Side-chain swaps in an antibody Fv against ZapA

The starting design was an antibody Fv modelled against the bacterial cell division protein ZapA. Its VH loops reached a strand, a helix and nearby loops of the target, while CDR-L3 of VL ran along the loop following that helix.

Target sequence: MTGSAQQADVEIFGKTYTLVSDRSSDYAREVAEEVTQRMERIAAEKNLADTTKIAMMVAMEIADELMRTRQAGQDRLDATETAGERLKTTIREADG

Starting design: VH: QITLKESGPTLVKPTQTLTLTCTFSGFSLSTSGISASWIRQPPGKALEWLASITSHDTKFNNPSLKSRLTVTKDTSKNQVVLTMTNMDPVDTATYYCARVLLYGDGELIFDIWGQGTLVTVSS VL: DIQMTQSPSSLSTSVGDRVTITCRASQDIDDDLAWYQQKPGKAPKLLIYAADNLESGVASRFSGSGSGTDFTFTISSLQPEDVATYFCQQHLYLVRTFGQGTKLEIK

Predicted structure:
């Protein structure tokens, strides 16, 4: 984006926010809907009616998913490095 | 002016199913973040929350009533419907619908109530 | 479930008097407590939310305080139109629970 910003009104759990970003307004609304769906589920699962507490739990859930996604990427990287080391060992043993 | 009005039968026999309708005027149930709730008050006793439904059709029922409760909404008619199965004389109460509004610091508050409808369960 | 216990269960006092009603939660509910007024044959009317926030359009003689488990509702100078039953209600948990009420009368 060459400095172009888009403004979108989105709704999150009953409150409207005006967001400015370099993403489309449709994308912003999609993200807001995801957050809202998580908030509604957490409210039911945890028996909560305080939206600040609900939002904090959703933030923890999303952060946990993010950290698990990062770890899965690192595990794939480590597996690739292990395969590379086995190949190097096989080549060395065969030169003789 | 925003109003809520409960309608339905006022006399129900034991074991029958109660169906109550709450009609909203002055605002739309499709407004996001607006939840509707059903609350009852047995004569001379404390209020008891029964069920809620959100703008996204997420439903919450009081666990003490198990699966006796079903709440649905018809946005085109601006109505919320409570269904309660296997009625018993102990379920005699005034039944209210209420709007749940999100307040500034994240509080979900029953801000506007209907006038209520007394439902008597008697053989 | 969170039990809400009000005290006193009834109160008779004079116009102009200060009225104090207490509400105790069976566990910590932060400041998530509302007070309602209910007149005979009428729906509850919200007066106060989040322990001390006065609802719009509610007279300034009404106030609330407290946090945790102990909460107080006060009418600074009782008026004839304040004859009603008053309820507390916790709004921390989705399963809302209410106090049994305090009936206020004028003598």
């Amino acid at each position: 984006m060459t400095g172009s910003a888009q403004q979108a009104d989105v709704e999150i759990f009953g409150k409207t926010y005006t967001l400015v970003s370099d993403r489309s307004s449709d994308y912003a609304r999609e993200v807001a809907e995801e957050v809202t769906q998580r908030m509604e589920r957490i409210a039911a699962e945890k028996n909560l009616a305080d939206t600040t507490k609900i939002a904090m739990m959703v933030a923890m859930e999303i952060a946990d998913e993010l950290m698990r996604t990062r770890q899965a990427g690192q595990d794939r990287l480590d597996a690739t490095e292990t395969a590379g080391e086995r190949l190097k060992t096989t080549i060395r043993e065969a030169d003789g | 002016q925003i109003t809520l009005k409960e309608s339905g039968p006022t006399l129900v026999k034991p074991t029958q199913t109660l169906t109550l309708t709450c009609t909203f005027s002055g605002f739309s149930l499709s407004t996001s973040g607006i939840s509707a709730s059903w609350i009852r008050q047995p004569p001379g006793k404390a209020l008891e929350w029964l069920a809620s439904i959100t703008s996204h059709d997420t439903k919450f029922n009081n666990p003490s009533l198990k699966s006796r409760l079903t709440v649905t909404k018809d946005t085109s008619k601006n109505q919320v419907v409570l269904t309660m199965t296997n009625m018993d004389p102990v379920d005699t109460a005034t039944y209210y619908c209420a709007r749940v509004l999100l307040y500034g610091d994240g509080e979900l508050i029953f801000d506007i109530w209907g006038q209520g409808t007394l439902v008597t369960v008697s053989s | 479930d969170i039990q809400m216990t009000q005290s006193p269960s009834s109160l008779s006092t004079s116009v102009g008097d200060r009225v104090t009603i207490t509400c105790r939660a069976s566990q910590d509910i932060d400041d998530d407590l509302a007070w309602y007024q209910q007149k005979p044959g009428k729906a509850p009317k919200l007066l106060i939310y989040a322990a001390d926030n006065l609802e719009s359009g509610v007279a300034s003689r009404f106030s609330g305080s407290g946090s945790g488990t102990d909460f107080t509702f006060t009418i600074s100078s009782l008026q004839p139109e304040d004859v009603a039953t008053y309820f507390c209600q916790q709004h921390l948990y989705l399963v809302r629970t209410f106090g049994q009420g305090t009936k206020l009368e004028i003598k």

Residues are numbered sequentially along each chain, and those without a VH or VL label belong to ZapA. CDR-H1 met E11 on the strand, CDR-H2 faced E33 and E40 on the helix, CDR-H3 lay against F13, A49 and T51, and CDR-L3 paired its backbone with N47 and A49. All structures and effects described here were computed, with the binding interface as the basis for comparison, and none was measured. Each variant was built on and compared with the working design, the best one up to that point.

All told, the VH L108Q/VL L92R variant was predicted to bind ZapA more weakly and was set aside. VH L108 in CDR-H3 had rested against F13, A49 and T51, while VL L92 in CDR-L3 had paired backbones with A49 and leaned on K53. The variant could not be placed reliably. Lost hydrophobic packing and a positive charge near K53 were both plausible causes.

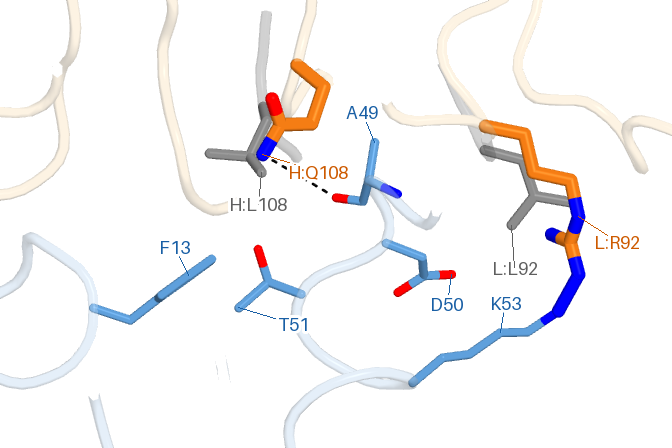
VH L108Q/VL L92R is shown with old side chains in gray, new ones in orange, and target F13, A49, D50, T51 and K53 in blue. The close-ups each come from a single predicted structure, whose polar contacts are dashed; the text counts only contacts that most of the models share.

When introduced into this binder, VH L108R/VL V95T impaired predicted binding and was dropped. It put a charge in place of the leucine against F13, A49 and T51, and a hydroxyl on the CDR-L3 side chain against N47. No dependable pose emerged. Both nonpolar contacts had been given polar replacements, so neither swap could be blamed alone.

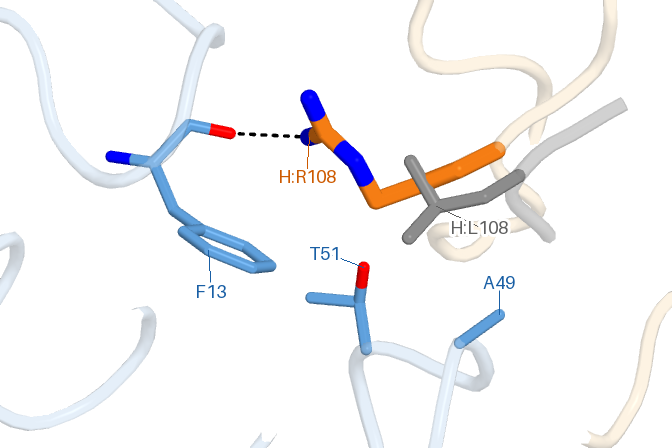
VH L108R is shown beside target F13, A49 and T51.

Introduced into CDR-L1, VL D32K was a predicted improvement for binding and entered the working design. The aspartate had sat close to the like charge of D50, whereas the lysine only grazed that residue. With no salt bridge formed, the gain probably came from a better match of charges.

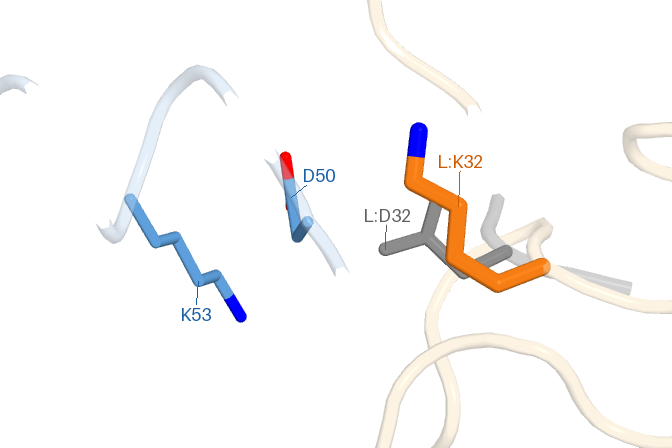
VL D32K is shown near target D50 and K53.

The VL Y93S/V95R variant was, overall, predicted to bind far more weakly and was discarded. In CDR-L3, the tyrosine had covered N47 and L48, and the valine had met N47 through both backbone and side chain. The new complex was too uncertain to interpret, although removing a ring and adding a long, charged side chain could each have spoiled the fit.

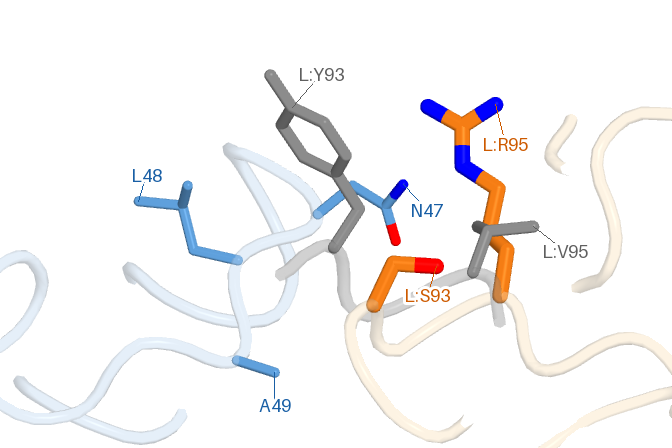
VL Y93S/V95R is shown along target N47, L48 and A49.

When introduced into CDR-H2, VH S55H had essentially no effect on modelled binding, and the working design stayed as it was. The serine had made no steady target contact, and the histidine merely brushed E33 and E40, apparently too lightly to matter.

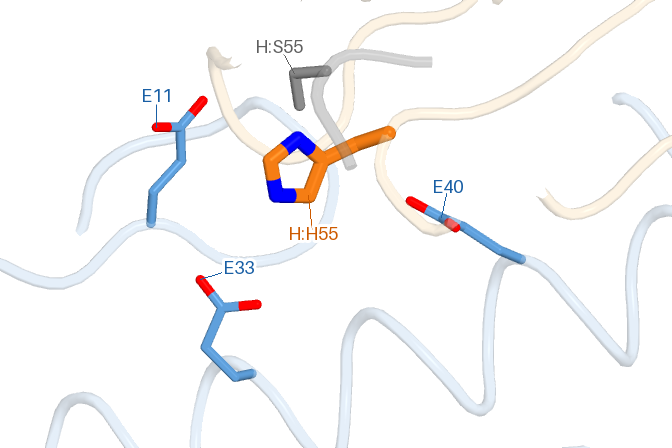
VH S55H is shown with target E11, E33 and E40.

Introduced together, VH G33N/H56R was a computed improvement for binding and was carried forward. In CDR-H2, the histidine's hydrogen bonds to E33 and E40 became arginine salt bridges, and packing against T36 remained. In CDR-H1, the glycine's backbone hydrogen bond to E11 gave way to a faint contact between asparagine and G14. Elsewhere, VL L92 gained packing against K53, while VH T54 lost E40 and VH L108 lost F13. A long cation suits two glutamates on one helix face, making arginine the likelier contributor, though this variant did not separate the swaps.

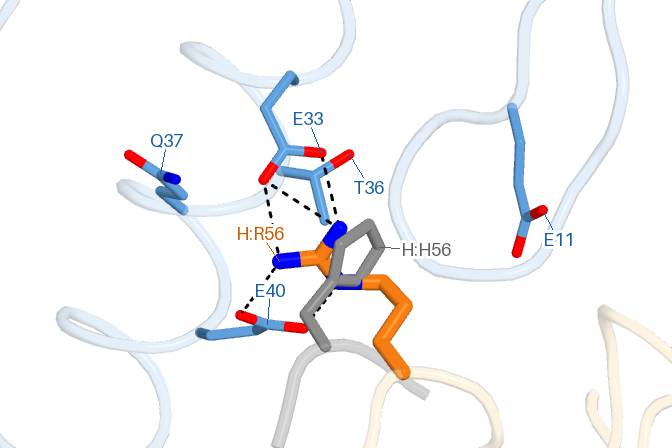
VH H56R is shown with target E11, E33, T36, Q37 and E40.

All told, the VH L102E/VL R96K variant was expected to bind far more weakly and was not kept. VH L102 in CDR-H3 had skimmed F13, G14, K15 and T51, and VL R96 in CDR-L3 had just reached A49. The variant had no reliable pose, and these light contacts did not explain so large a loss.

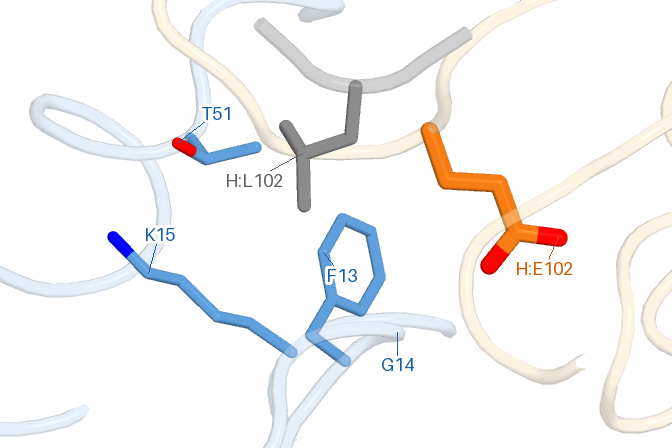
VH L102E is laid onto the earlier design's pose beside target F13, G14, K15 and T51.

When made in CDR-L3, VL L94G severely impaired predicted binding and was rejected. The leucine had nestled against N47 and L48 while its backbone hydrogen-bonded to N47. With glycine, the binder's position was uncertain. Removing the side chain probably cost that packing and loosened the backbone.

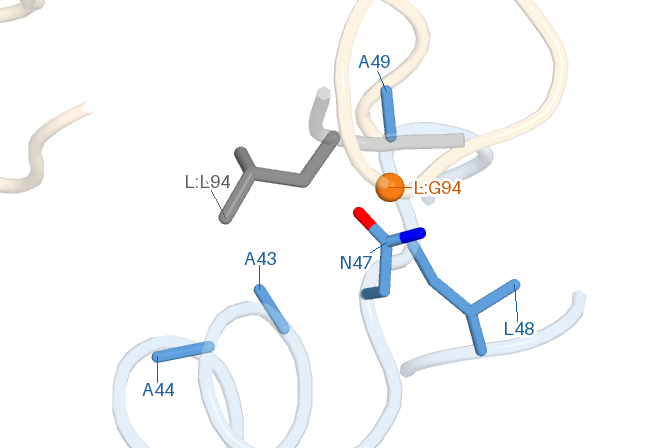
VL L94G is laid onto the earlier design's pose beside target A43, A44, N47, L48 and A49.

Introduced into the working design that now carried VH G33N/H56R, VH S55H was a predicted improvement and was retained. The serine had scarcely reached E11, whereas the larger histidine lay against it and formed a hydrogen bond. The same swap had been neutral earlier, which suggested that the intervening changes, perhaps the adjacent arginine, redirected the ring toward E11.

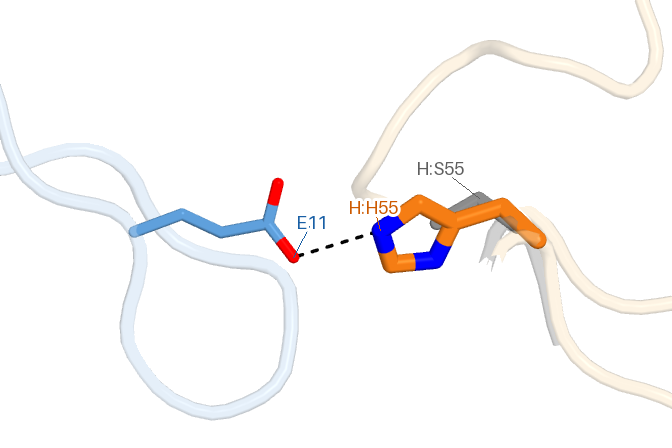
VH S55H is shown beside target E11.

On balance, the VL L94V variant was predicted to bind more weakly, so leucine stayed. Valine preserved the backbone hydrogen bonds to N47 and the packing against N47 and L48. However, VL L92 lost its backbone pairing with D50 and its contact with K53, suggesting that the shorter, β-branched side chain shifted the rest of CDR-L3.

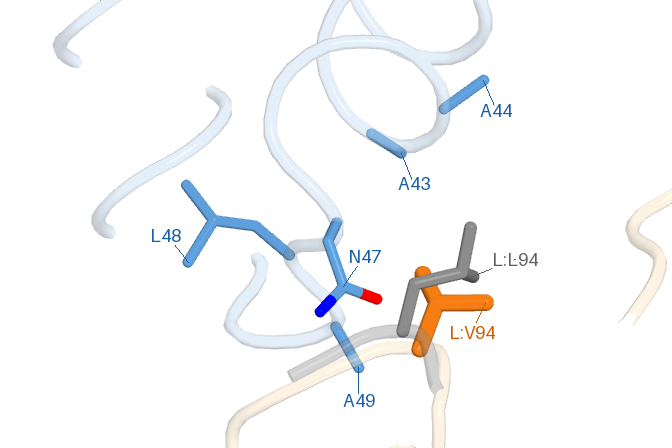
VL L94V is shown with target A43, A44, N47, L48 and A49.

When introduced into CDR-L1, VL K32S greatly impaired computed binding and was dropped. The lysine had made only glancing contact with D50, yet the serine variant could not be positioned with confidence. A neutral side chain was therefore no substitute, perhaps because the positive charge attracted D50 at a distance.

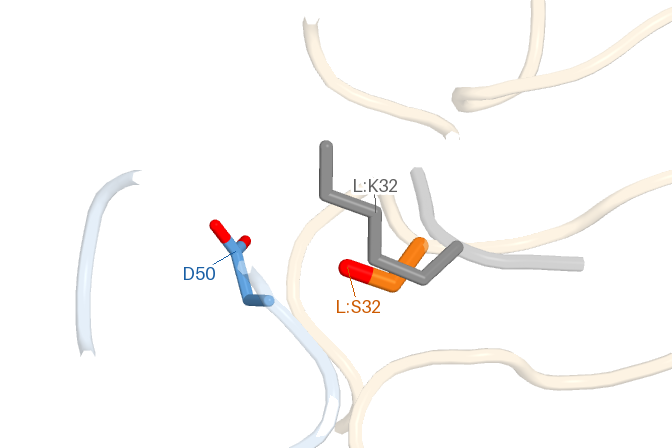
VL K32S is shown near target D50.

Introduced into this binder, VL L94T was a large predicted setback and was discarded. Leucine's fit against N47 and L48 gave way to an unresolved pose. Threonine resembles valine in shape but carries a hydroxyl, so its greater penalty suggested that this position depended on hydrophobicity as well as length.

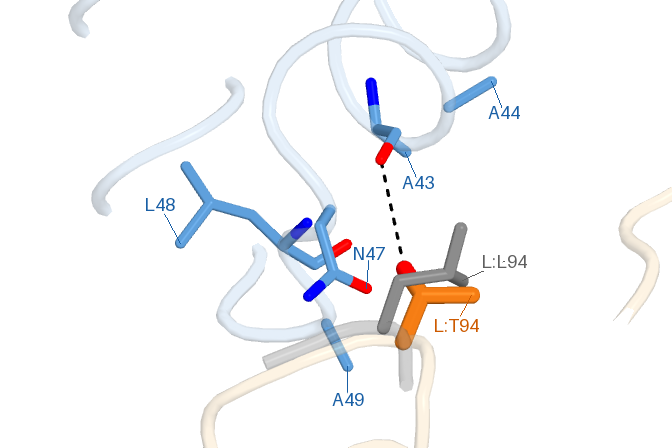
VL L94T is shown with target A43, A44, N47, L48 and A49.

All told, the VL V95G variant was modelled as binding far more weakly and was set aside. Valine had pressed against N47 and hydrogen-bonded to it through the backbone, whereas glycine yielded no trustworthy arrangement. As at the neighbouring position, lost packing and added flexibility were the likely costs.

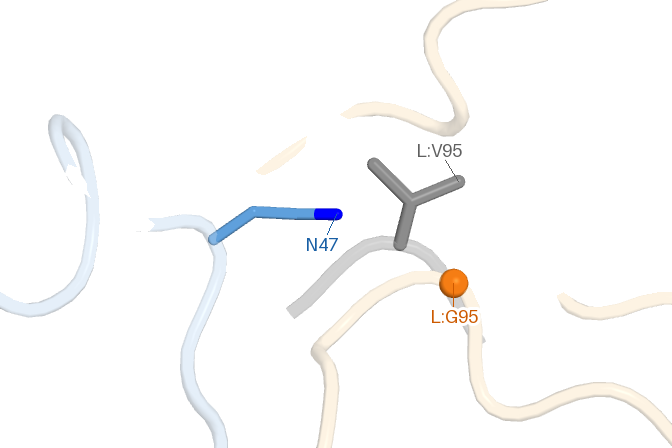
VL V95G is shown beside target N47.

When placed in CDR-L3, VL H91L sharply impaired predicted binding and was not kept. Histidine had lightly touched A49, and leucine made similarly marginal contact with A49 and D50. Elsewhere, VH G104 lost its backbone hydrogen bond to K15, although the unfavourable approach of VL D30 to D50 also disappeared. These mixed changes did not fully explain the loss.

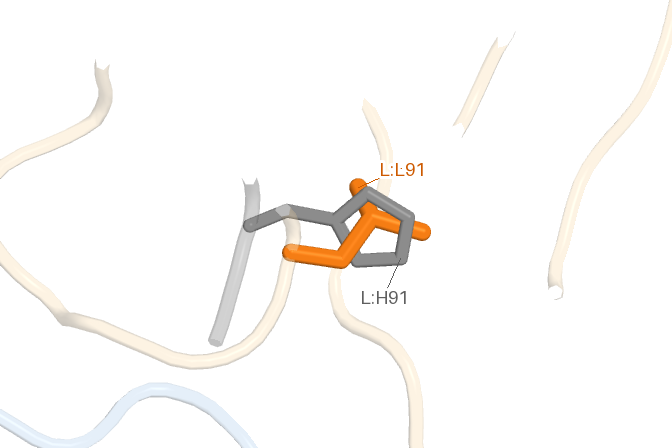
VL H91L is shown with no target residue close enough to be drawn.

Introduced into CDR-H2, VH R56S was a major setback for modelled binding, and arginine was retained. The salt bridges to E33 and E40 and the packing against T36 and E40 were reduced to hydrogen bonding with E40. CDR-H3 also traded contacts at G14 and K15 for others at T51, and VL L92 lost its backbone pairing with D50. Short, uncharged serine presumably could not span the two glutamates.

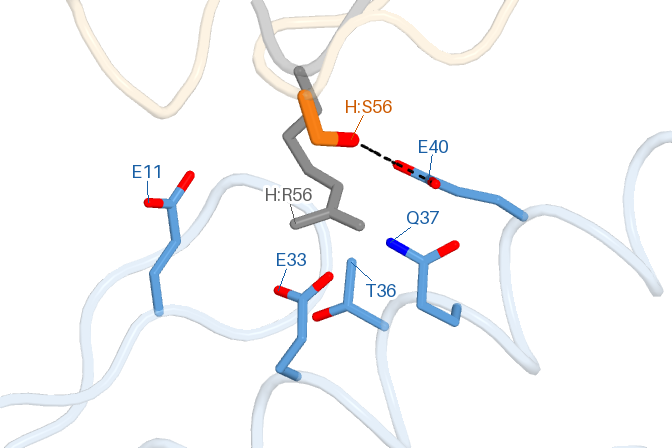
VH R56S is shown with target E11, E33, T36, Q37 and E40.

The VL L92S/V95T variant was, on balance, predicted to bind far more weakly and was rejected. Serine kept the backbone pairing with A49 but lost that with D50, along with leucine's packing against D50 and K53. Threonine kept the backbone bond to N47 but exchanged valine's packing for a side-chain hydrogen bond, and VH L102 came away from G14. The new polar contact apparently did not repay the lost packing, though the share of each swap remained unknown.

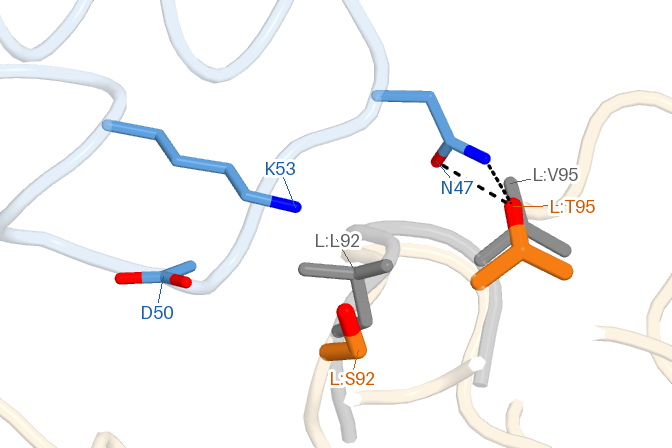
VL L92S/V95T is shown with target N47, D50 and K53.

The best design overall combined VH G33N/S55H/H56R with VL D32K. It was predicted to bind far better than the start, and its interface was modelled with moderate confidence.

Final design: VH: QITLKESGPTLVKPTQTLTLTCTFSGFSLSTSNISASWIRQPPGKALEWLASITHRDTKFNNPSLKSRLTVTKDTSKNQVVLTMTNMDPVDTATYYCARVLLYGDGELIFDIWGQGTLVTVSS VL: DIQMTQSPSSLSTSVGDRVTITCRASQDIDDKLAWYQQKPGKAPKLLIYAADNLESGVASRFSGSGSGTDFTFTISSLQPEDVATYFCQQHLYLVRTFGQGTKLEIK

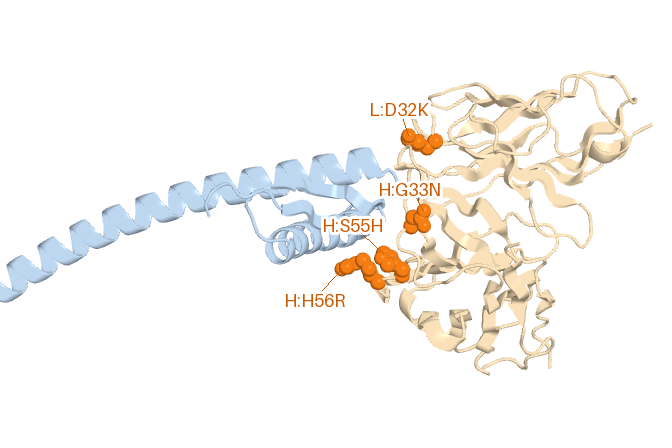
The final complex is shown with ZapA in pale blue, the binder in pale orange, and side chains that differ from the start as orange spheres.

The predictions favored a binder that complemented ZapA's acidic residues: arginine at VH 56 to bridge E33 and E40, lysine at VL 32 near D50, and histidine at VH 55 to meet E11 once VH G33N/H56R was present. Along the stretch from N47 to K53, they favored backbone pairing supported by hydrophobic or aromatic side chains. The evidence was clearest for VL L94 and VL V95, and came only from paired swaps for VL L92, VL Y93 and VH L108. They also favored keeping VL H91 despite its slight contact. They disfavored glycine at VL 94 or 95, shorter or polar replacements for the residues lining that stretch, serine at VH 56, and aspartate or serine at VL 32.